The STAS/SEC14 domain-containing protein from Alphaproteobacteria poses a problem of mixed chemistry. Its site is a greasy groove, walled by helices and floored by strands, with charged side chains around the rim. A binder has to cover the nonpolar interior while accommodating that polar edge.

Target sequence: MPIHVDIHHPSRLVVAVVRGAFTADDVREAVQQALASDVLHYGKLIDIASPTFPMNKAGVEAIANLILSRNAGKTPGPVAFVVSPGQAADNAETFARLTGGLRPVKVFQSLHEARKWLAGISRPPA

Starting binder, a three-helix protein of 65 residues: NNDEDFREFMRELSRLYDKLQDEGDDESIEEFLDFLLEAFKKGLGLYVLMAAIAAIFFFKRKKKN

Backbone model:
Amino acid sequence: MPIHVDIHHPSRLVVAVVRGAFTADDVREAVQQALASDVLHYGKLIDIASPTFPMNKAGVEAIANLILSRNAGKTPGPVAFVVSPGQAADNAETFARLTGGLRPVKVFQSLHEARKWLAGISRPPA
Amino acid sequence: NNDEDFREFMRELSRLYDKLQDEGDDESIEEFLDFLLEAFKKGLGLYVLMAAIAAIFFFKRKKKN
């Protein structure tokens, strides 16, 4: 299964990993799993190693702006993207920049650094 | 053409995302997923991924009683 979603309720963390090519059914299943729980306030670690797509930057901006306009007043948890260099990283940076006013969002090339950053922001009291 | 497909995607995305966030129930989720599936079949896979990620980031499940 090229898309894996894991919800860690004790840590209040959603981990989504995308590896390689995926089908429409893979996307449907992953989203259905993720939306089965109330995870708005959870930290999100999104690790994307999808193939690079030719990407209309204006399209990414349009989607990001729609999402930003619809979610004002919500308090979502922090988001870390882990991406390889290239088009996927550029798209993640654009999305992160445009939606970053709602919550902390940062892009990494290292899973270790992303997890460390999320732990530093979302560290629960004992 | 390609711009027309994207404009329709954005129109439907706006409507169904609003419904998902307003209702936050199993029915609104299934309708949203059906939309993503159809858009993916039309070759809009990256936009579908972005929309899916956004839904996951901002979804708050609601109960209508």

Every structure and effect described here comes from computational prediction rather than measurement. Each round makes one edit to the binder and is compared with the best design so far.

## Round 1: Lys60 to Pro

Problem: Is Lys60 to Pro predicted to help, hurt or be neutral?

Solution: Neutral. This loop position trades a salt bridge with target Asp38 for nonpolar contact with target Leu40, and the two may roughly cancel. The starting design stays.

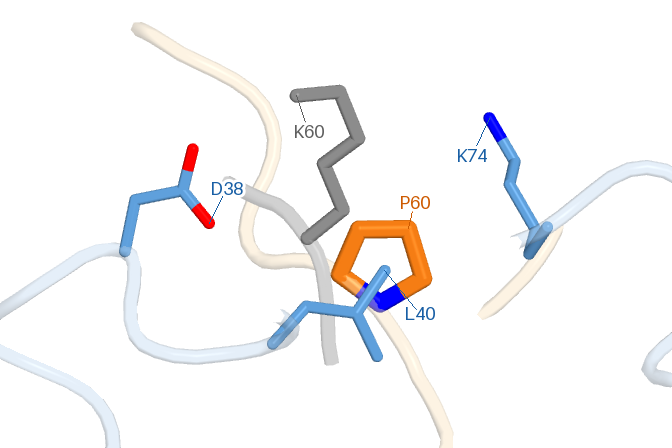
Lys60 to Pro near target Asp38, Leu40 and Lys74, with the old side chain gray, the new one orange and target residues blue. Here and below, any dashes link polar atoms that lie close in one sampled model; only those that persist from model to model count as bonds in the text.

## Round 2: Phe59 to Val

Problem: Does Phe59 to Val reduce the binder's hold on the target?

Solution: Yes, the predicted hold is reduced. The loop phenylalanine rests against target Leu35, which valine may be too short to cover, although the variant cannot be placed reliably enough to tell. Phe59 stays.

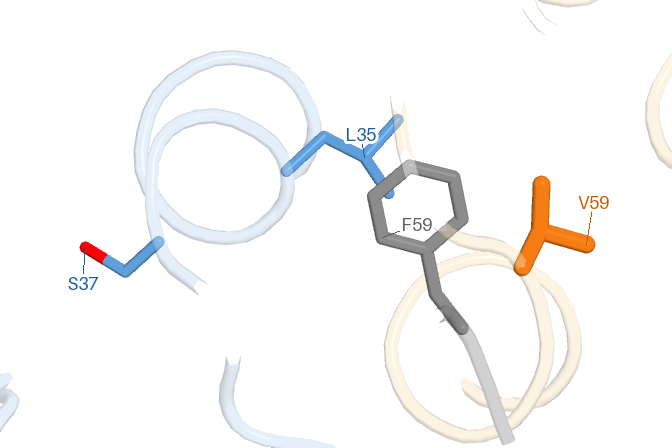
Phe59 to Val beside target Leu35 and Ser37.

## Round 3: Phe9 to Glu

Problem: Does Phe9 to Glu affect binding?

Solution: It seems to: predicted binding weakens. Phe9, in the first helix, only grazes target Ile63, and the variant has no trustworthy bound structure. A charge here may disturb the binder's own hydrophobic packing. The edit is dropped.

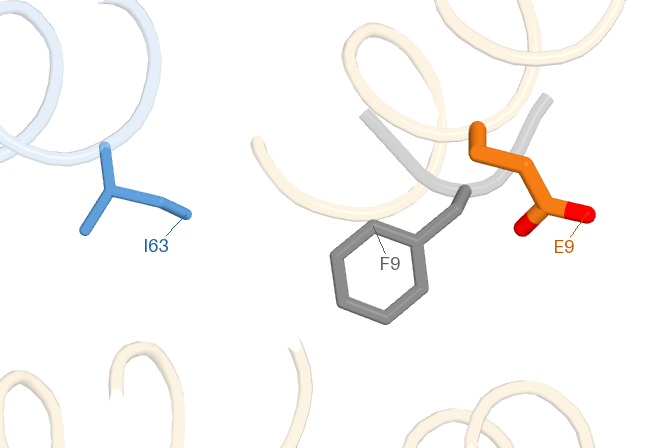
Phe9 to Glu near target Ile63.

## Round 4: Leu49 to Phe

Problem: Does Leu49 to Phe make the association less stable?

Solution: No, computed stability is about the same. Leu49, in the third helix, has no consistent target contact, whereas the ring reaches target Val18, Phe22, Ile48 and Phe53. The added contact brings no evident benefit, so leucine stays.

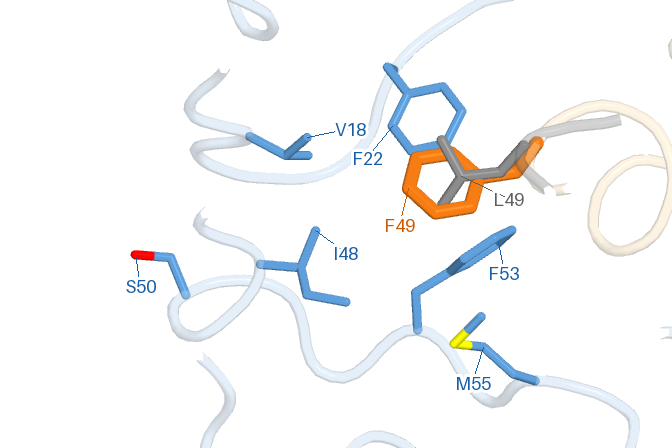
Leu49 to Phe among target Val18, Phe22, Ile48 and Phe53.

## Round 5: Phe40 to Ile

Problem: True or false: Phe40 to Ile strengthens binding?

Solution: False; modelled binding gets weaker. From the second helix, Phe40 covers target Phe22, Thr23 and Ala24. A branched side chain may be a poor substitute for that flat ring, but the variant's placement is uncertain. Phe40 is retained.

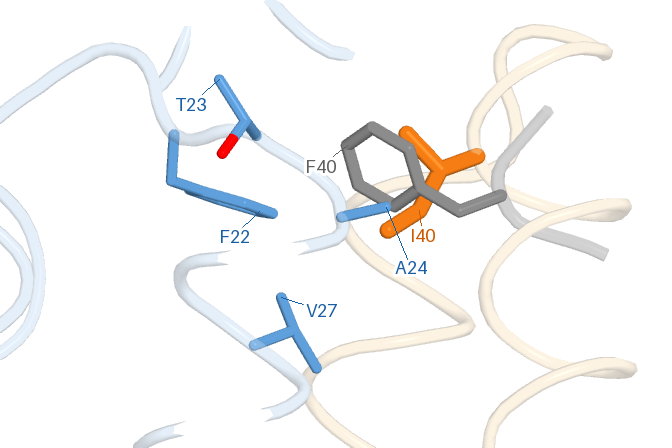
Phe40 to Ile beside target Phe22, Thr23 and Ala24.

## Round 6: Arg61 to Met

Problem: How does Arg61 to Met rate: helps, hurts or neutral?

Solution: It hurts predicted binding. The loop arginine donates a hydrogen bond to the backbone of target Leu35, which a methionine side chain cannot do. That is a plausible cause, with no dependable structure of the variant to check it against. Arg61 stays.

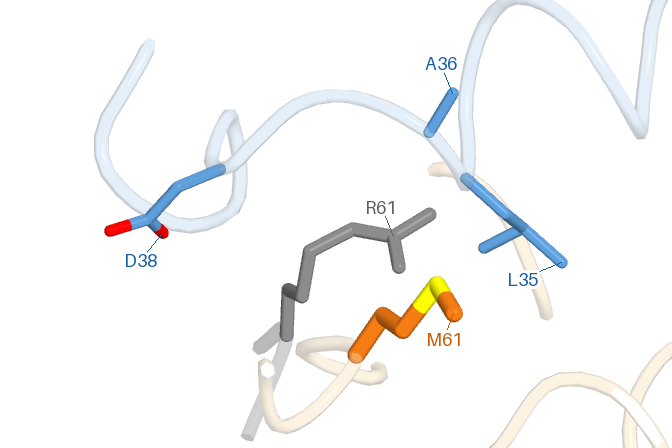
Arg61 to Met near target Leu35, Ala36 and Asp38.

## Round 7: Phe57 to Leu

Problem: Does Phe57 to Leu loosen the binder's hold?

Solution: No, the predicted hold becomes far firmer. From the third helix, both side chains touch target Lys44, Ile46 and Val79 on the groove's floor, but leucine meets target Phe95 in place of Phe81.

Elsewhere, binder Tyr17, Leu49 and Arg61 gain contact with target Leu66, Phe22 and Ala36, respectively, while binder Phe58 loses a backbone hydrogen bond to target Lys74. The smaller, still hydrophobic leucine may let the whole binder settle more comfortably. This becomes the best design so far.

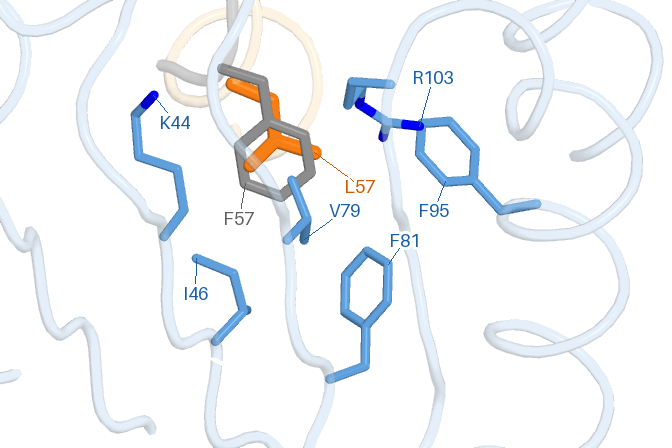
Phe57 to Leu among target Lys44, Ile46, Val79, Phe81 and Phe95.

## Round 8: Leu37 to Val

Problem: Does Leu37 to Val make a difference to binding?

Solution: It seems to: modelled binding improves. In the second helix, valine keeps leucine's contact with target Ala24 and adds target Arg28. A shorter side chain may allow a closer fit against that target helix. Val37 is carried forward with Leu57.

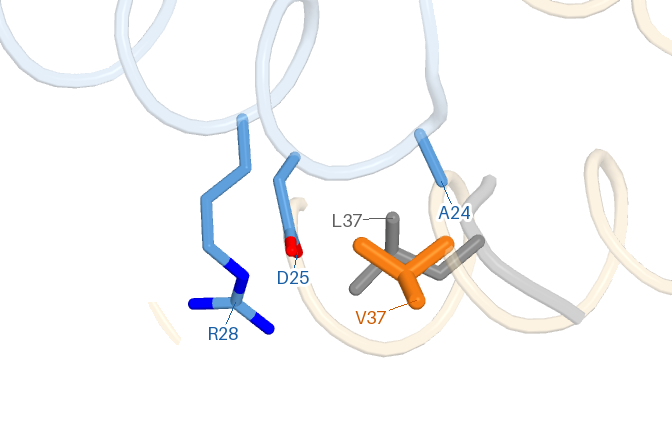
Leu37 to Val beside target Ala24, Asp25 and Arg28.

## Round 9: Met50 to Ile

Problem: Does Met50 to Ile destabilize the complex?

Solution: No, predicted stability is about the same. This third-helix position still touches target Val60 and Phe95, and exchanges target Met55 for Ile63. One nonpolar arrangement appears to serve as well as the other. Met50 stays.

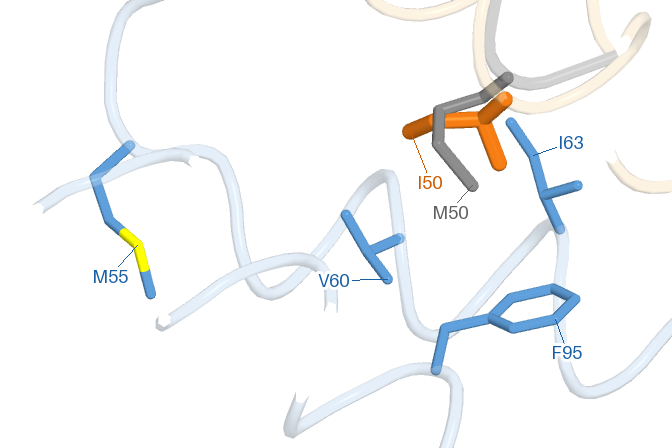
Met50 to Ile among target Met55, Val60, Ile63 and Phe95.

## Round 10: Asp34 to Trp

Problem: True or false: Asp34 to Trp strengthens binding?

Solution: False; computed binding is essentially unchanged. The salt bridge from the second helix to target Arg28 disappears, and tryptophan finds no lasting partner. The bridge may be dispensable because binder Glu30 also pairs with that arginine. Asp34 remains.

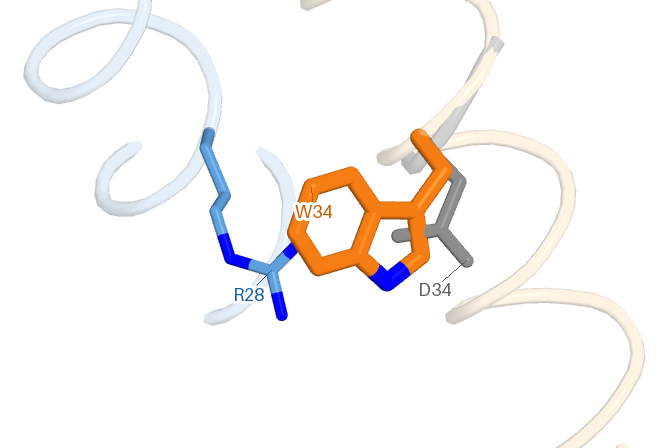
Asp34 to Trp near target Arg28.

## Round 11: Asp18 to Trp

Problem: Is Asp18 to Trp expected to help, hurt or be neutral?

Solution: Neutral. This first-helix position loses its salt bridge with target Arg70 but still lies against that residue. Contact between ring and arginine may offset the lost charge pairing. The edit is not kept.

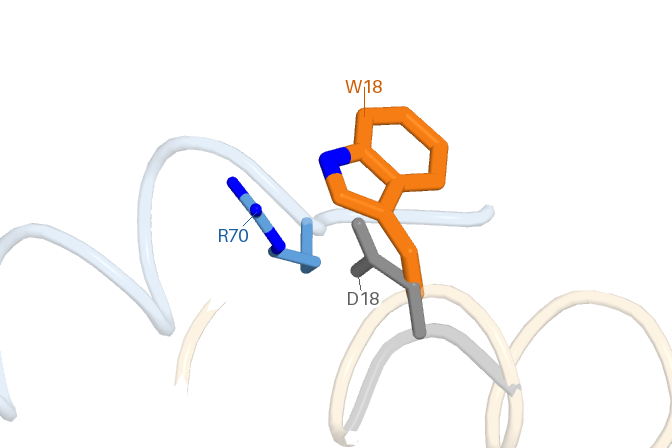
Asp18 to Trp beside target Arg70.

## Round 12: Leu57 to Phe

Problem: Does Leu57 to Phe reduce the binder's hold?

Solution: Yes, the modelled hold is reduced. The restored ring again touches target Phe81 instead of Phe95, and binder Tyr17, Leu46 and Met50 lose contact with target Leu66, Pro54 and Met55, respectively. As in round 7, bulk here seems to alter how the whole binder sits. Leu57 stays.

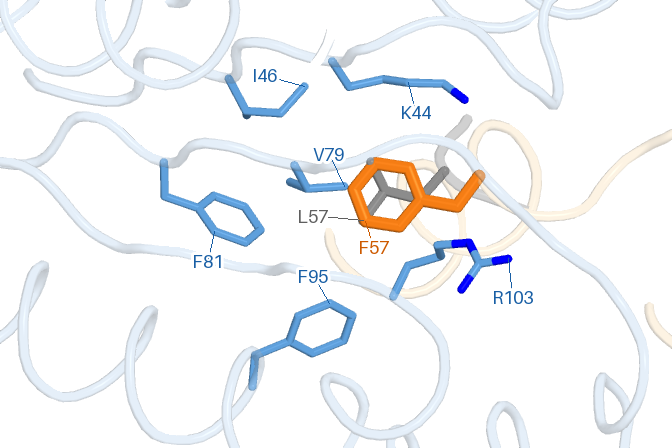
Leu57 to Phe among target Lys44, Ile46, Val79, Phe81 and Phe95.

## Round 13: Phe59 to Tyr

Problem: Is Phe59 to Tyr predicted to affect binding?

Solution: It doesn't appear to be. Either ring leans on target Leu35, although with tyrosine, binder Arg61 loses its hydrogen bonds to the backbone of target Leu35 and Ala36. Taken with the valine result, this suggests that position 59 suits a large ring. It also suggests that a lost hydrogen bond may not fully explain round 6. Phe59 is retained.

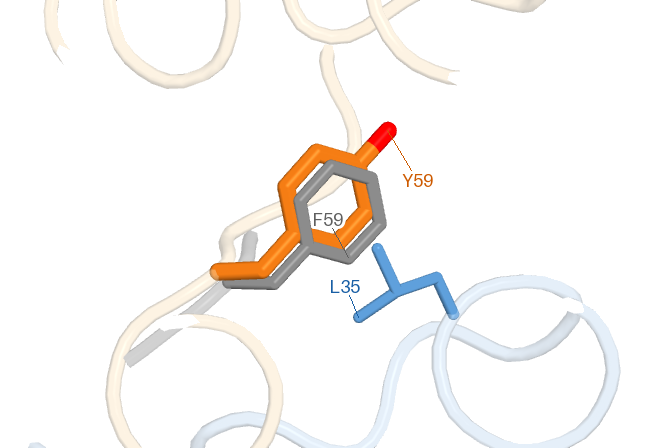
Phe59 to Tyr beside target Leu35.

## Round 14: Ala54 to Trp

Problem: Does Ala54 to Trp make the association less stable?

Solution: Yes, the predicted association becomes less stable. Alanine faces target Ile67 from the third helix. Tryptophan also reaches target Ile63, but binder Tyr17 loses target Leu66 and binder Met50 loses target Phe95. The large ring probably acts as a wedge in a tight space. Ala54 stays.

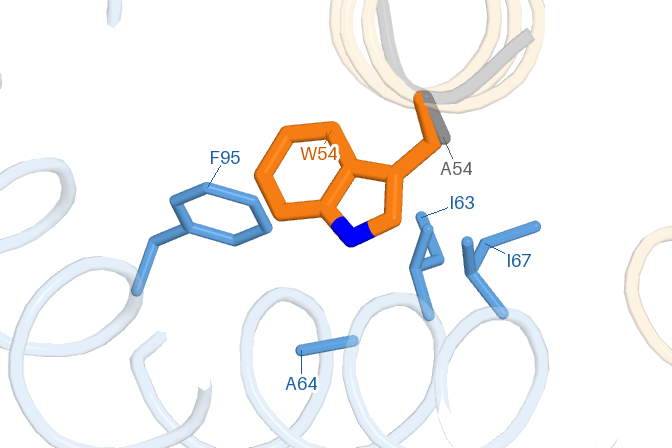
Ala54 to Trp near target Ile63, Ile67 and Phe95.

## Round 15: Leu49 to Phe

Problem: True or false: with binder Leu57 and Val37 in place, Leu49 to Phe strengthens binding?

Solution: False; predicted binding is essentially unchanged. Leucine now touches target Phe22 and Phe53, and the ring adds target Val18 and Ile48. As in round 4, there seems to be room for extra bulk but no reward for it. Leu49 remains.

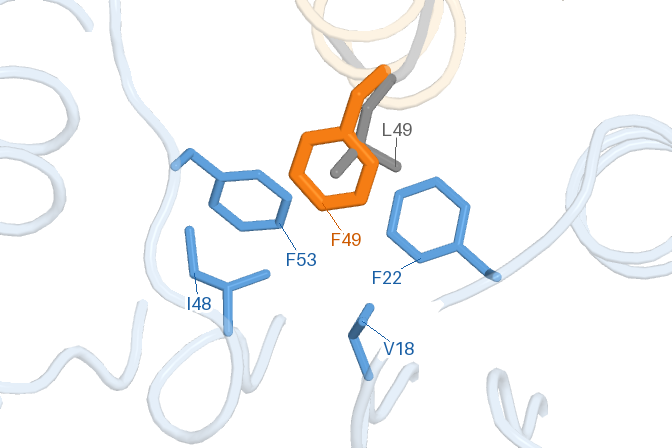
Leu49 to Phe with target Val18, Phe22, Ile48 and Phe53.

## Round 16: Ile53 to Tyr

Problem: How does Ile53 to Tyr rate: helps, hurts or neutral?

Solution: It hurts computed binding. From the third helix, isoleucine sits on target Ile46 and Phe81. Tyrosine keeps the first but leaves the second for target Val18 and Ile48. Its length and polar hydroxyl may suit this greasy floor poorly. The edit is dropped.

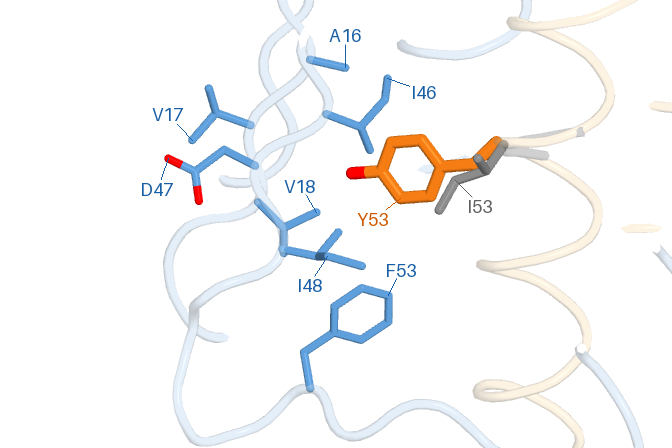
Ile53 to Tyr among target Val18, Ile46 and Ile48.

## Round 17: Lys60 to Pro

Problem: With binder Leu57 and Val37 in place, does Lys60 to Pro loosen the hold?

Solution: No, the predicted hold becomes firmer. Proline gives up the salt bridge with target Asp38, keeps contact with target Leu40 and adds target Val39. Among other shifts, binder Phe59 leaves target Leu35, while binder Ser14 gains contact with target Leu66 and a backbone hydrogen bond to target Arg70.

Proline restricts the backbone and may fix the loop in a useful shape. The same edit is neutral in round 1, so its value appears to depend on one or both of the edits kept since. This becomes the best design so far.

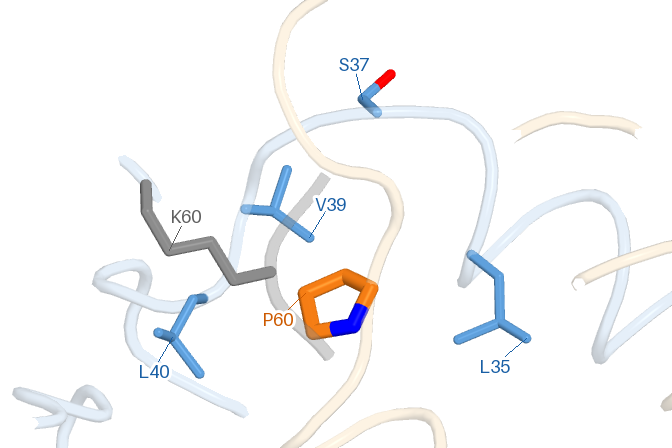
Lys60 to Pro near target Leu35, Val39 and Leu40, with the old binder laid onto the new pose.

## Round 18: Tyr17 to Trp

Problem: Does Tyr17 to Trp affect binding?

Solution: It seems to: modelled binding weakens. In the first helix, tyrosine lies on target Leu66 and Ile67, and tryptophan exchanges the latter for target Arg70. Nearby, binder Ser14 loses its contact with target Leu66 and its hydrogen bonds to target Arg70, perhaps displaced by the wider ring. Tyr17 stays.

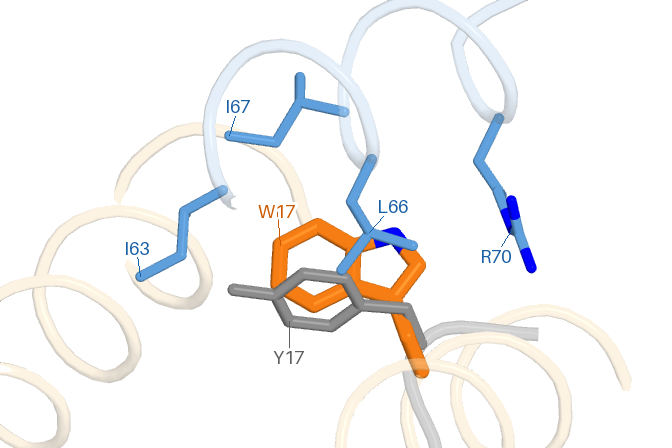
Tyr17 to Trp beside target Leu66, Ile67 and Arg70.

## What this target wants

The best design overall comes from round 17 and combines Phe57 to Leu, Leu37 to Val and Lys60 to Pro. It is predicted to bind far better than the start, with a confidently modelled interface.

Final sequence: NNDEDFREFMRELSRLYDKLQDEGDDESIEEFLDFLVEAFKKGLGLYVLMAAIAAILFFPRKKKN

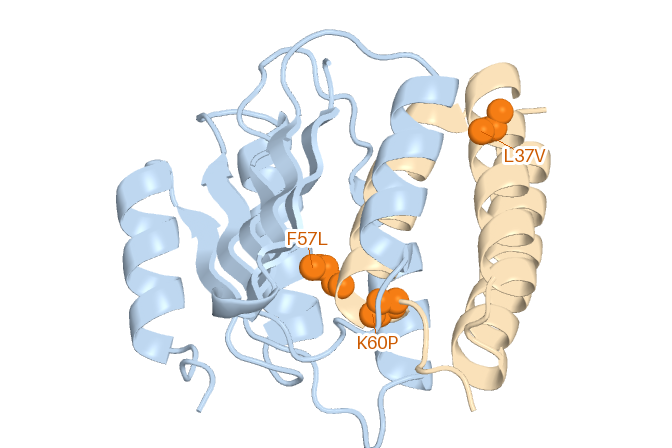
The final complex, with the target pale blue, the binder pale orange and side chains that differ from the start as orange spheres.

The predictions favor a hydrophobic third helix sized to fit the groove. Binder Leu57 and Ile53 meet the strand floor, small Ala54 fits against target Ile67, and Phe58, which no round tests, makes broad contact alongside. Position 49 accepts leucine or phenylalanine, and position 50 methionine or isoleucine.

Around that core, they favor a binder with compact Val37 and aromatic Phe40 near target Ala24, Tyr17 against the opposite wall, and Phe9 rather than an acid. In the binder's loop they favor a ring at 59, arginine at 61 and, once Leu57 and Val37 are present, proline at 60. The salt bridges from binder Asp18 and Asp34 each appear replaceable.

The predictions argue against large rings at binder positions 53, 54 and 57, tryptophan at 17, and smaller branched side chains in place of the rings at 40 and 59. In this groove, a side chain that reaches more of the target can still leave the binder as a whole fitting less well.